Biochemist: The target is a KaiC-like domain-containing protein from unclassified Thermoplasmata, possibly just one domain of it. Its binding site spans helices, loops and a bit of strand.

Target sequence: MTSAEDLFYYQSTLILMPSIEYNNVITQLPKKLSEKKICYVTLNKTKASLIDLFNKAEINTENIVFIDAITKSISQVENTKNCYLVSSPQALTELSIVITEVLQQKFDYLIFDLLTTLMIYQREEEPVIRFISNIVNKIKTSDCKGIFYILNIKKHEALIEESFMVMDKILDSKYITLQEVTQ

Starting binder, a three-helix miniprotein: SDEGESDAEREKKMKIIRALAREVAKVIDDSDDSDEVKKAIDKLIKEGKKLGVHVDDVNDALLAAVEEADN

Folding the sequences together gives this model.
Amino acid sequence: MTSAEDLFYYQSTLILMPSIEYNNVITQLPKKLSEKKICYVTLNKTKASLIDLFNKAEINTENIVFIDAITKSISQVENTKNCYLVSSPQALTELSIVITEVLQQKFDYLIFDLLTTLMIYQREEEPVIRFISNIVNKIKTSDCKGIFYILNIKKHEALIEESFMVMDKILDSKYITLQEVTQ
Amino acid sequence: SDEGESDAEREKKMKIIRALAREVAKVIDDSDDSDEVKKAIDKLIKEGKKLGVHVDDVNDALLAAVEEADN
């Protein structure tokens, strides 16, 4: 059995996955963080949908604070107690400011779901890499561990390589979703 | 209704969304204009809403289409 302490020993971890594994990873990974305080940054799924998915997977959401960069782009909504809204996934400066403010509440983990969406909206890798470097530095100064999702897309290979260069560890999603089998 | 939707009806809607997502993936590949890319994604999300397809499923289809275009 591979524990969360073993998987996320390092300050920052990049989780590399094929798109077909994405929906499995987003439920399986938080299950391993049992009762830890999580700052969840979501650019692909709405906070409302994630709450529903986590509840169905028996993940306690009371210790999760969301930064939601998708809901505001599709509906008129207001911030709630545990959810901070960013206007869109392409608003890197706004997202950075909001992450910085929210991290002052102290968290065990920040989960970034997902870097691929940033790249889809951006024309250039350099602003995305600068953003990632800034967030990694904020995580380090906030004494929390960062977990960053990214799809294994060949056209984004340079982003993947540059992201890993600023992070401590890269893991294949199989280490998140693989059930232990006795041999 | 959405709650009474058959698996076949849902799959028909998802086939439409996946095809539209592939067209958006081509825009992402071909465009050097971030406003054009955002407009294409917004249009895809709007088409999904017209079909009763949740934004999460639309975004998943887009991720899959971007990955597929890579091959």

Structural biologist: All structures and outcomes here come from computation, not experiment. Each candidate edits the incumbent, the best binder so far, and is compared with it.

Biochemist: What does Asp32Glu do?

Structural biologist: Asp32, in a binder loop, grazes target Arg123. The edit is predicted to be harmless, with no gain. Glutamate also just grazes the arginine, so the extra reach seems unused. The incumbent stays.

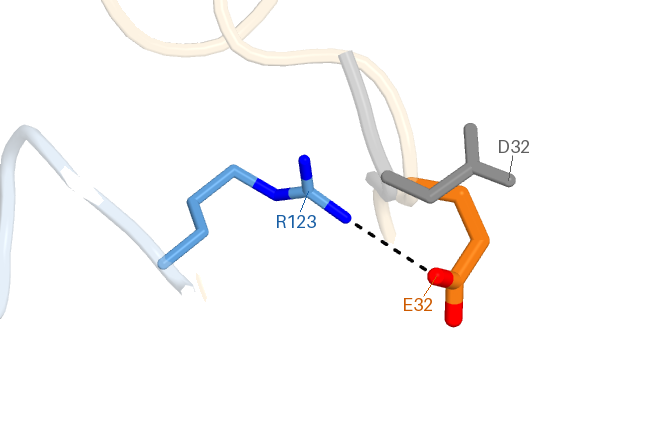
Asp32Glu beside target Arg123, with the old side chain gray, the new one orange and target residues blue. In every panel, a dashed line is a polar contact in that particular model; the text counts only contacts that most of the models share.

Biochemist: And Glu67Lys, in helix 3?

Structural biologist: Glu67 hydrogen-bonds to target Ser19, backbone included, and rests against Ile153. Reversing its charge is predicted to be harmful, and is dropped. Lysine only brushes that patch, probably because it cannot accept hydrogen bonds as a carboxylate does. Binder Leu63 also loses target Asn44 and Leu114.

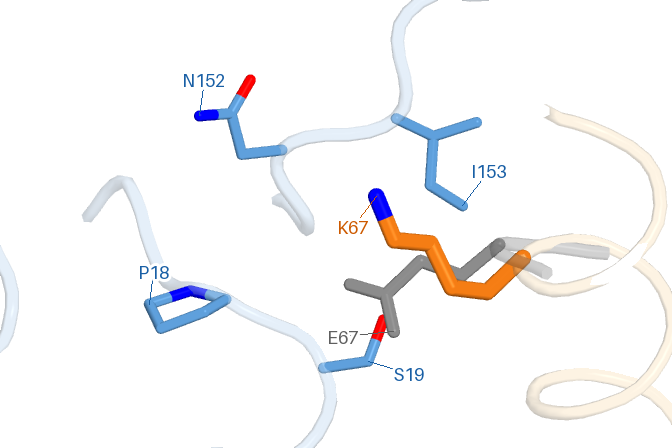
Glu67Lys with target Pro18, Ser19, Asn152 and Ile153.

Biochemist: How about Asn59Arg with Ala64Gly?

Structural biologist: In helix 3, Asn59 hydrogen-bonds to the backbone of target Asn44, while Ala64 skims target Ser19. The predicted effect is harmful, so neither is kept. Arginine lies against target Asn44 and Ile70 without that bond, and glycine still skims Ser19. The lost bond or a floppier helix could be responsible.

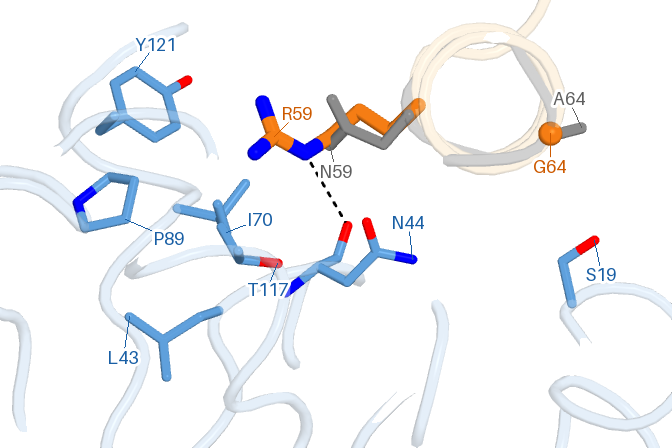
Asn59Arg and Ala64Gly near target Ser19, Asn44 and Ile70.

Biochemist: What about Ile28Tyr and Leu63Asp?

Structural biologist: Ile28 in helix 1 leans on target Ile120, and Leu63 in helix 3 nestles among target Asn44, Leu114, Thr116 and Leu151. This pair is predicted to be very harmful and is discarded. No reliable bound arrangement emerges. Burying a charge in a largely nonpolar pocket is a likely cause, though tyrosine may contribute.

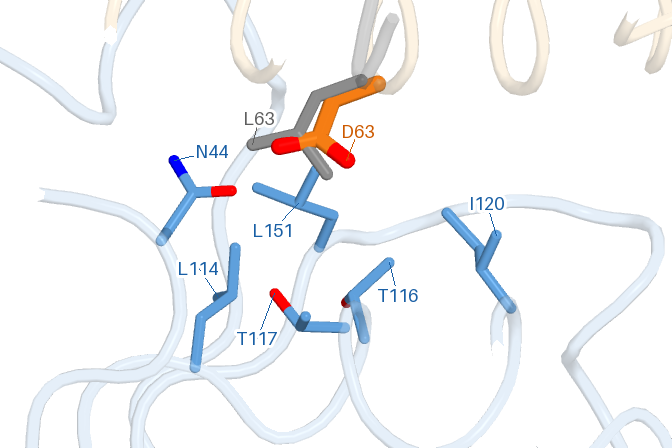
Leu63Asp with target Asn44, Leu114, Thr116 and Leu151.

Biochemist: And Leu20Arg?

Structural biologist: Leu20, in helix 1, has no lasting contact with the target. The edit is predicted to be helpful, and this candidate becomes the incumbent. Arginine makes no lasting contact either, and binder Ser34 loses target Arg123, so the contacts don't explain the gain.

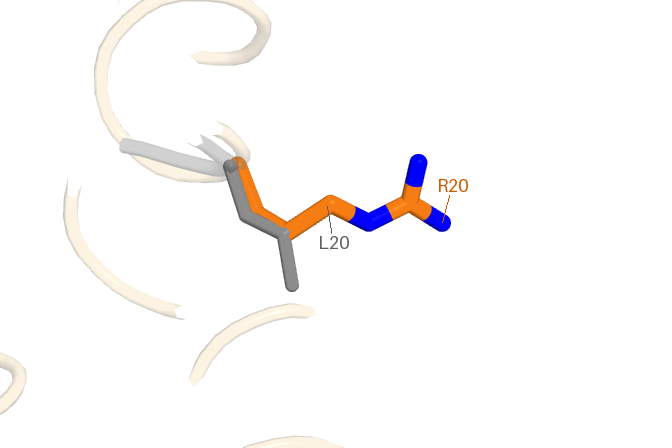
Leu20Arg, with no target residue close enough to draw.

Biochemist: What happens with Ile45Phe and Lys49Phe in helix 2?

Structural biologist: Binder Ile45 just reaches target Ile74, and binder Lys49 has no consistent partner. Together the edits are predicted to be very harmful, and both are dropped. Phe45 grazes target Tyr121, Phe49 finds no partner, and binder Leu63 loses most of its pocket contacts. The bulky rings may shift how the helices sit.

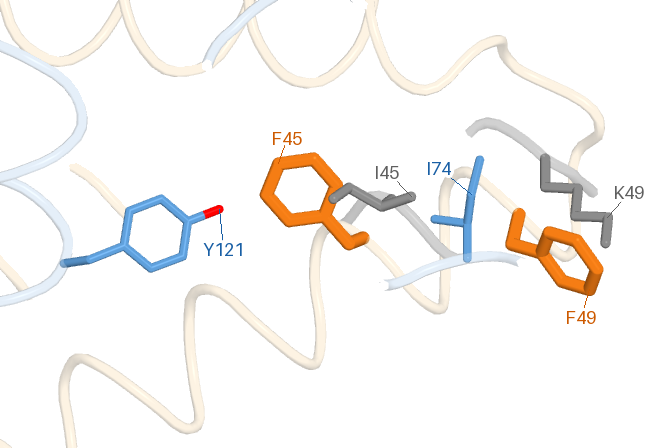
Ile45Phe and Lys49Phe near target Ile74 and Tyr121.

Biochemist: And Ile41Val, in the same helix?

Structural biologist: Ile41 sits against target Tyr121. Shortening it is predicted to be harmless, leaving the incumbent in place. Valine still meets the ring, so the extra carbon seems dispensable. Nearby, binder Val37 and Leu62 take over from Val66 against target Ile120.

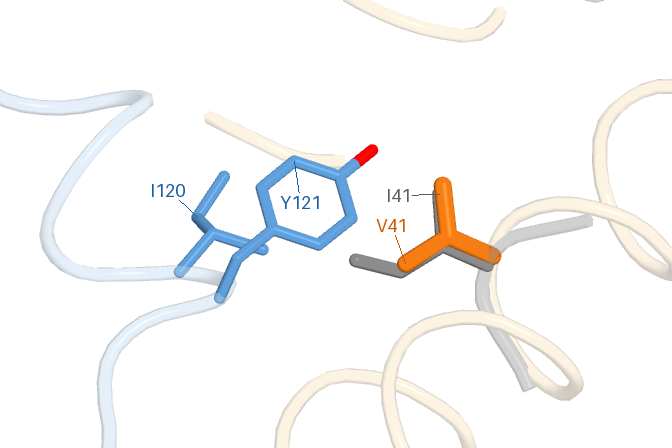
Ile41Val with target Ile120 and Tyr121.

Biochemist: What does Asp70Glu change?

Structural biologist: Asp70, ending helix 3, lies along target Ile153, Lys154 and Lys155, hydrogen-bonding to the lysines' backbone. The prediction is a harmless swap, which isn't adopted. Glutamate holds only Lys154, suggesting that this loop needn't be gripped in one exact way.

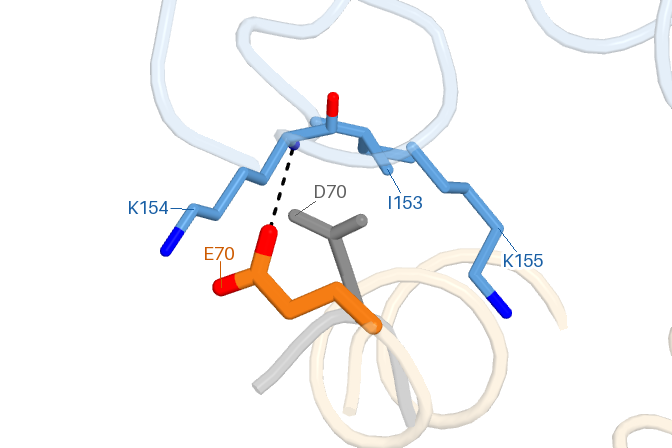
Asp70Glu with target Ile153, Lys154 and Lys155.

Biochemist: How do Asn59Gln and Glu67Ser fare?

Structural biologist: Asn59 bonds to the backbone of target Asn44, and Glu67 to target Ser19. The combination is predicted to be very harmful, and is set aside. Glutamine turns to target Ile70 and hydrogen-bonds to Tyr121, while serine hardly reaches Ser19. Binder Asp60 also loses its bond to target Asn23. Side-chain length probably matters, but the blame can't be divided.

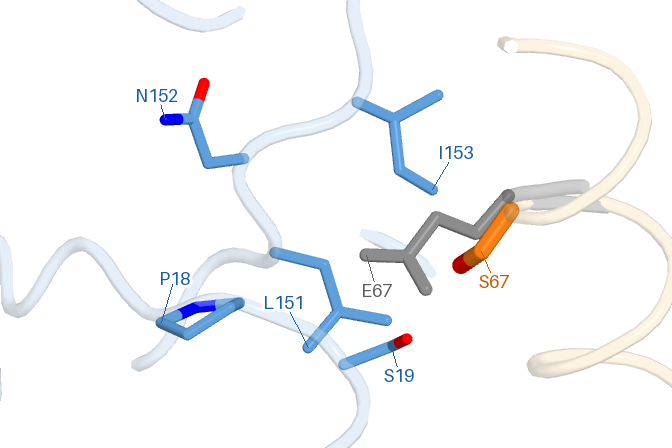
Glu67Ser with target Ser19, Leu151 and Ile153.

Biochemist: And Asp56Ser with Asp70Ser?

Structural biologist: Asp56, early in helix 3, touches target Lys45 and hydrogen-bonds to Ser49 and the Thr46 backbone. Asp70 holds the target's Lys154–Lys155 backbone. This pair is predicted to be helpful, and joins Arg20 in the incumbent. Ser56 preserves aspartate's contacts, and Ser70 bonds to the Lys155 backbone. Binder His54 now engages target Thr46 and Ser49, and binder Asn71 bonds to the Lys154 backbone, though Ile28 leaves target Ile120. Smaller side chains may let their neighbors approach, but neither edit can be credited alone.

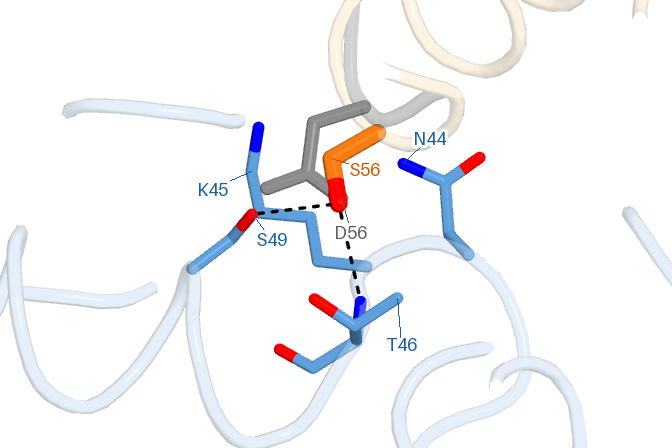
Asp56Ser with target Lys45, Thr46 and Ser49.

Biochemist: What about Leu63Phe?

Structural biologist: Leu63 occupies the pocket of target Asn44, Leu114, Thr116 and Leu151. Phenylalanine there is predicted to be very harmful, so leucine stays. The ring keeps those partners and adds target Thr117 and Ile120. Touching more need not mean fitting better, and the pocket plausibly suits leucine's size and shape.

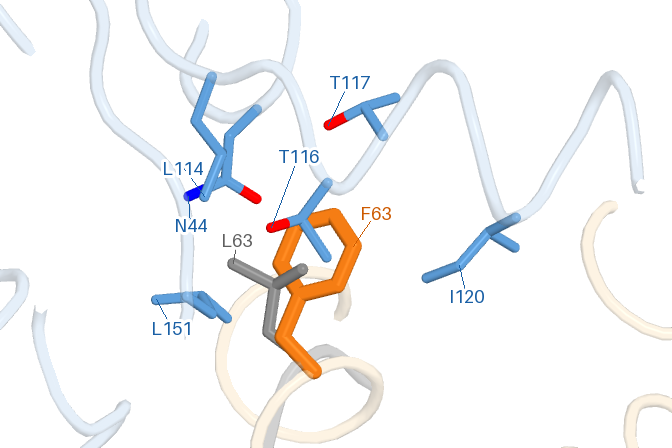
Leu63Phe with target Leu114, Thr116, Thr117, Ile120 and Leu151.

Biochemist: And Ile28Val with Lys38Glu?

Structural biologist: Ile28 now hydrogen-bonds through its backbone to target Arg123, and Lys38 in helix 2 rests on target Gln90. These edits are predicted to be harmless, and the incumbent stands. Valine keeps the backbone bond and meets target Ile120, while glutamate hydrogen-bonds to Gln90. That neutral amide can apparently partner either charge.

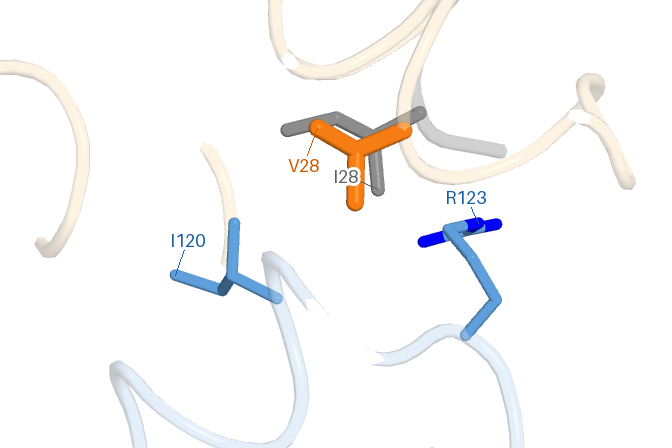
Ile28Val with target Ile120 and Arg123.

Biochemist: What do Val55Leu and Ser56Val do?

Structural biologist: Val55 in helix 3 contacts target Ile70 and Ile74, while Ser56 bonds to target Thr46 and Ser49. The predicted result is very harmful, and the candidate is dropped. The binder finds no dependable placement. Valine's side chain cannot make serine's hydrogen bonds, and leucine may crowd the isoleucines, so either could matter.

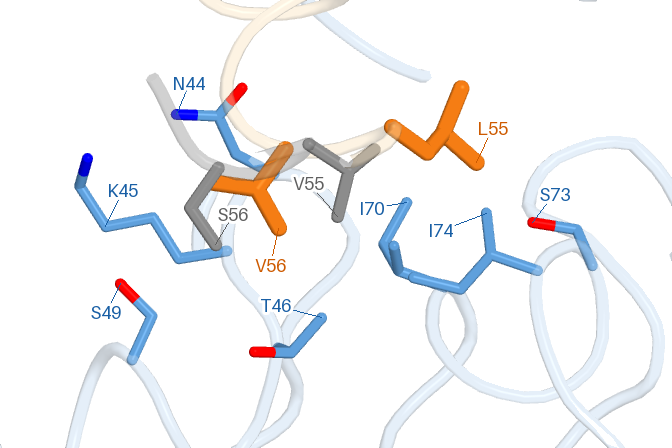
Val55Leu and Ser56Val with target Thr46, Ser49, Ile70 and Ile74.

Biochemist: How about Asp29Tyr and Lys38Thr?

Structural biologist: Asp29 in helix 1 forms a salt bridge with target Lys155, and Lys38 touches target Gln90. Replacing both is predicted to be harmless, without displacing the incumbent. Tyrosine lies against Lys155, and threonine hydrogen-bonds to Gln90. The salt bridge thus looks replaceable, at least in this combination.

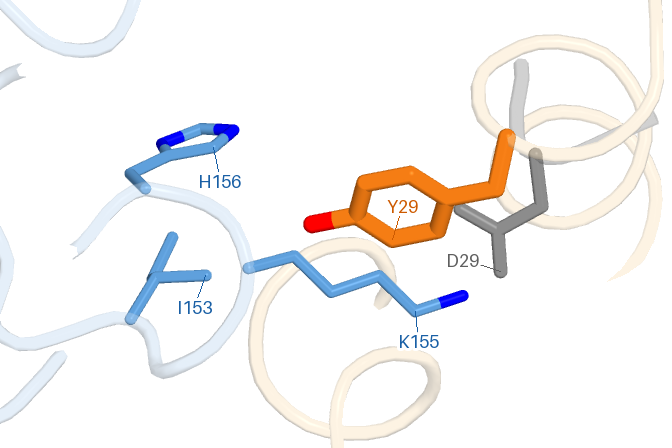
Asp29Tyr with target Ile153, Lys155 and His156.

Biochemist: And Ser56Ala?

Structural biologist: Ser56 touches target Lys45 and bonds to Ser49 and the Thr46 backbone. Removing its hydroxyl is predicted to be very harmful, so serine remains. Alanine retains only the Lys45 contact, and binder His54 loses its bond to target Ser49. Since aspartate and serine both make the bonds, this position seems to need a hydrogen-bonding oxygen, not merely a small side chain.

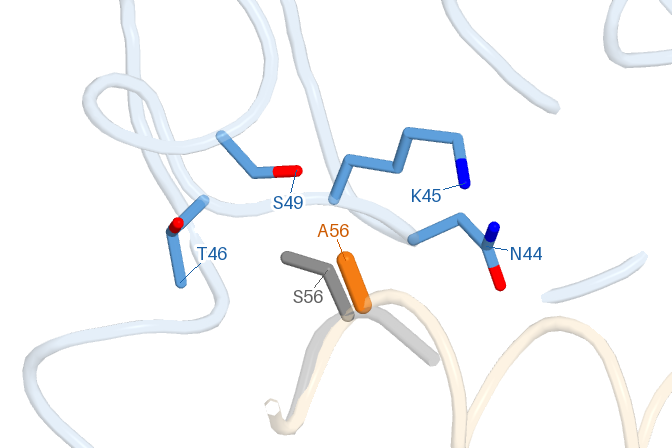
Ser56Ala with target Lys45, Thr46 and Ser49.

Biochemist: What about Ala8Gly and Val24Ala?

Structural biologist: Both sit in helix 1, without persistent target contacts. The pair is predicted to be harmless, but isn't carried forward. The smaller residues also stay clear of the target, which probably explains the tolerance.

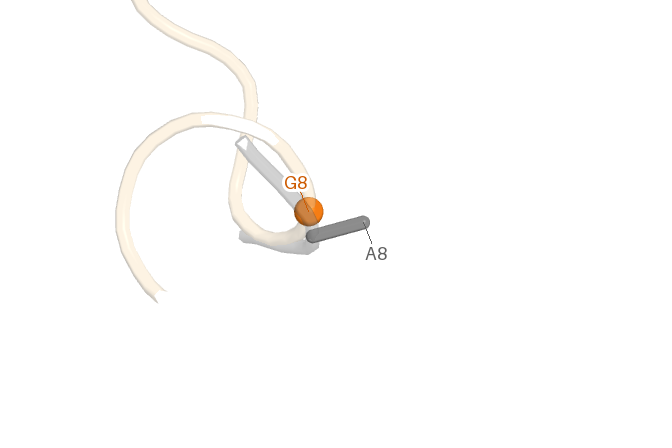
Ala8Gly, with no target residue near enough to show.

Biochemist: And Val55Ile with Leu63Val?

Structural biologist: Val55 meets target Ile70 and Ile74, and Leu63 fills its pocket beside target Leu114. This candidate is predicted to be very harmful, and is rejected. Ile55 keeps valine's partners, but Val63 reaches only target Ile120. Binder Asp60 loses its bond to target Asn23, and Glu67 its bond to the Ser19 backbone. An underfilled pocket is the likelier cause, though the edits aren't separated.

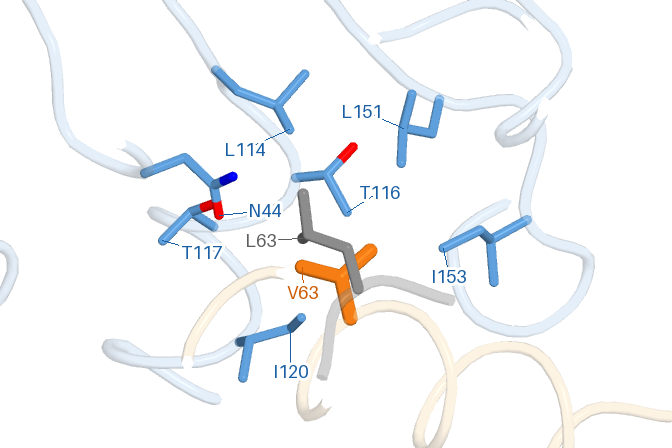
Leu63Val with target Leu114, Thr116, Ile120 and Leu151.

Biochemist: What do Asp29Glu and Ser70Gln do?

Structural biologist: Asp29 pairs with the charge of target Lys155, and Ser70 bonds to that lysine's backbone. The edits are predicted to be harmless, and the incumbent holds. Glutamate keeps the salt bridge, while Gln70 bonds backbone to backbone with Lys155 and also hydrogen-bonds to target His156. This edge appears to accept varied polar arrangements.

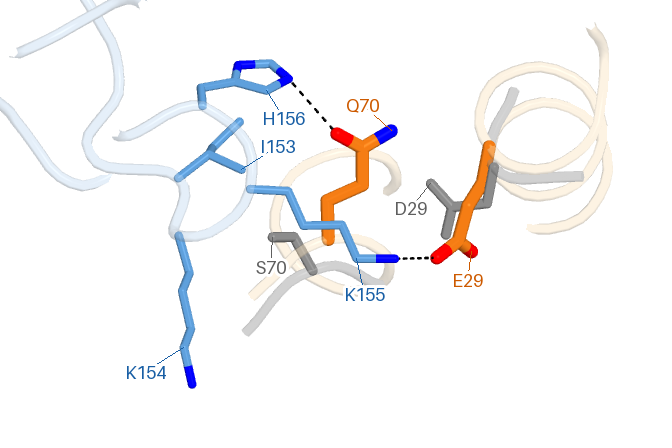
Asp29Glu and Ser70Gln with target Lys154, Lys155 and His156.

Biochemist: Which design is best overall?

Structural biologist: The one carrying Leu20Arg, Asp56Ser and Asp70Ser. It is predicted to be far better than the start, with a confidently modelled interface.

Final sequence: SDEGESDAEREKKMKIIRARAREVAKVIDDSDDSDEVKKAIDKLIKEGKKLGVHVSDVNDALLAAVEEASN

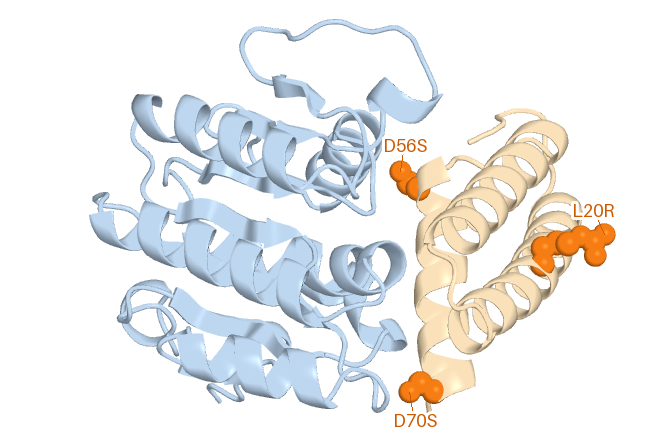
The whole final complex, with the target pale blue, the binder pale orange and side chains that differ from the start as orange spheres.

Biochemist: So what does this target want from a binder?

Structural biologist: The predictions favor an interface carried by helix 3. They favor leucine at binder position 63, among target Asn44, Leu114, Thr116 and Leu151, and a small hydrogen-bonding residue such as serine at 56, facing target Thr46 and Ser49. Glutamate suits 67, bonding to target Ser19. Asn59 against target Asn44 and Val55 against target Ile70 and Ile74 look worth keeping, although they change only in paired edits. Asp60 bonds to target Asn23, Asn44 and Lys45, but is never varied.

The edges allow more choice: isoleucine or valine at binder positions 28 and 41, and assorted side chains at 29, 38 and 70. Arginine at 20 is favored for reasons the contacts don't reveal. The predictions argue against a larger, smaller or charged residue at 63, a nonpolar one at 56, lysine at 67, and paired phenylalanines at 45 and 49.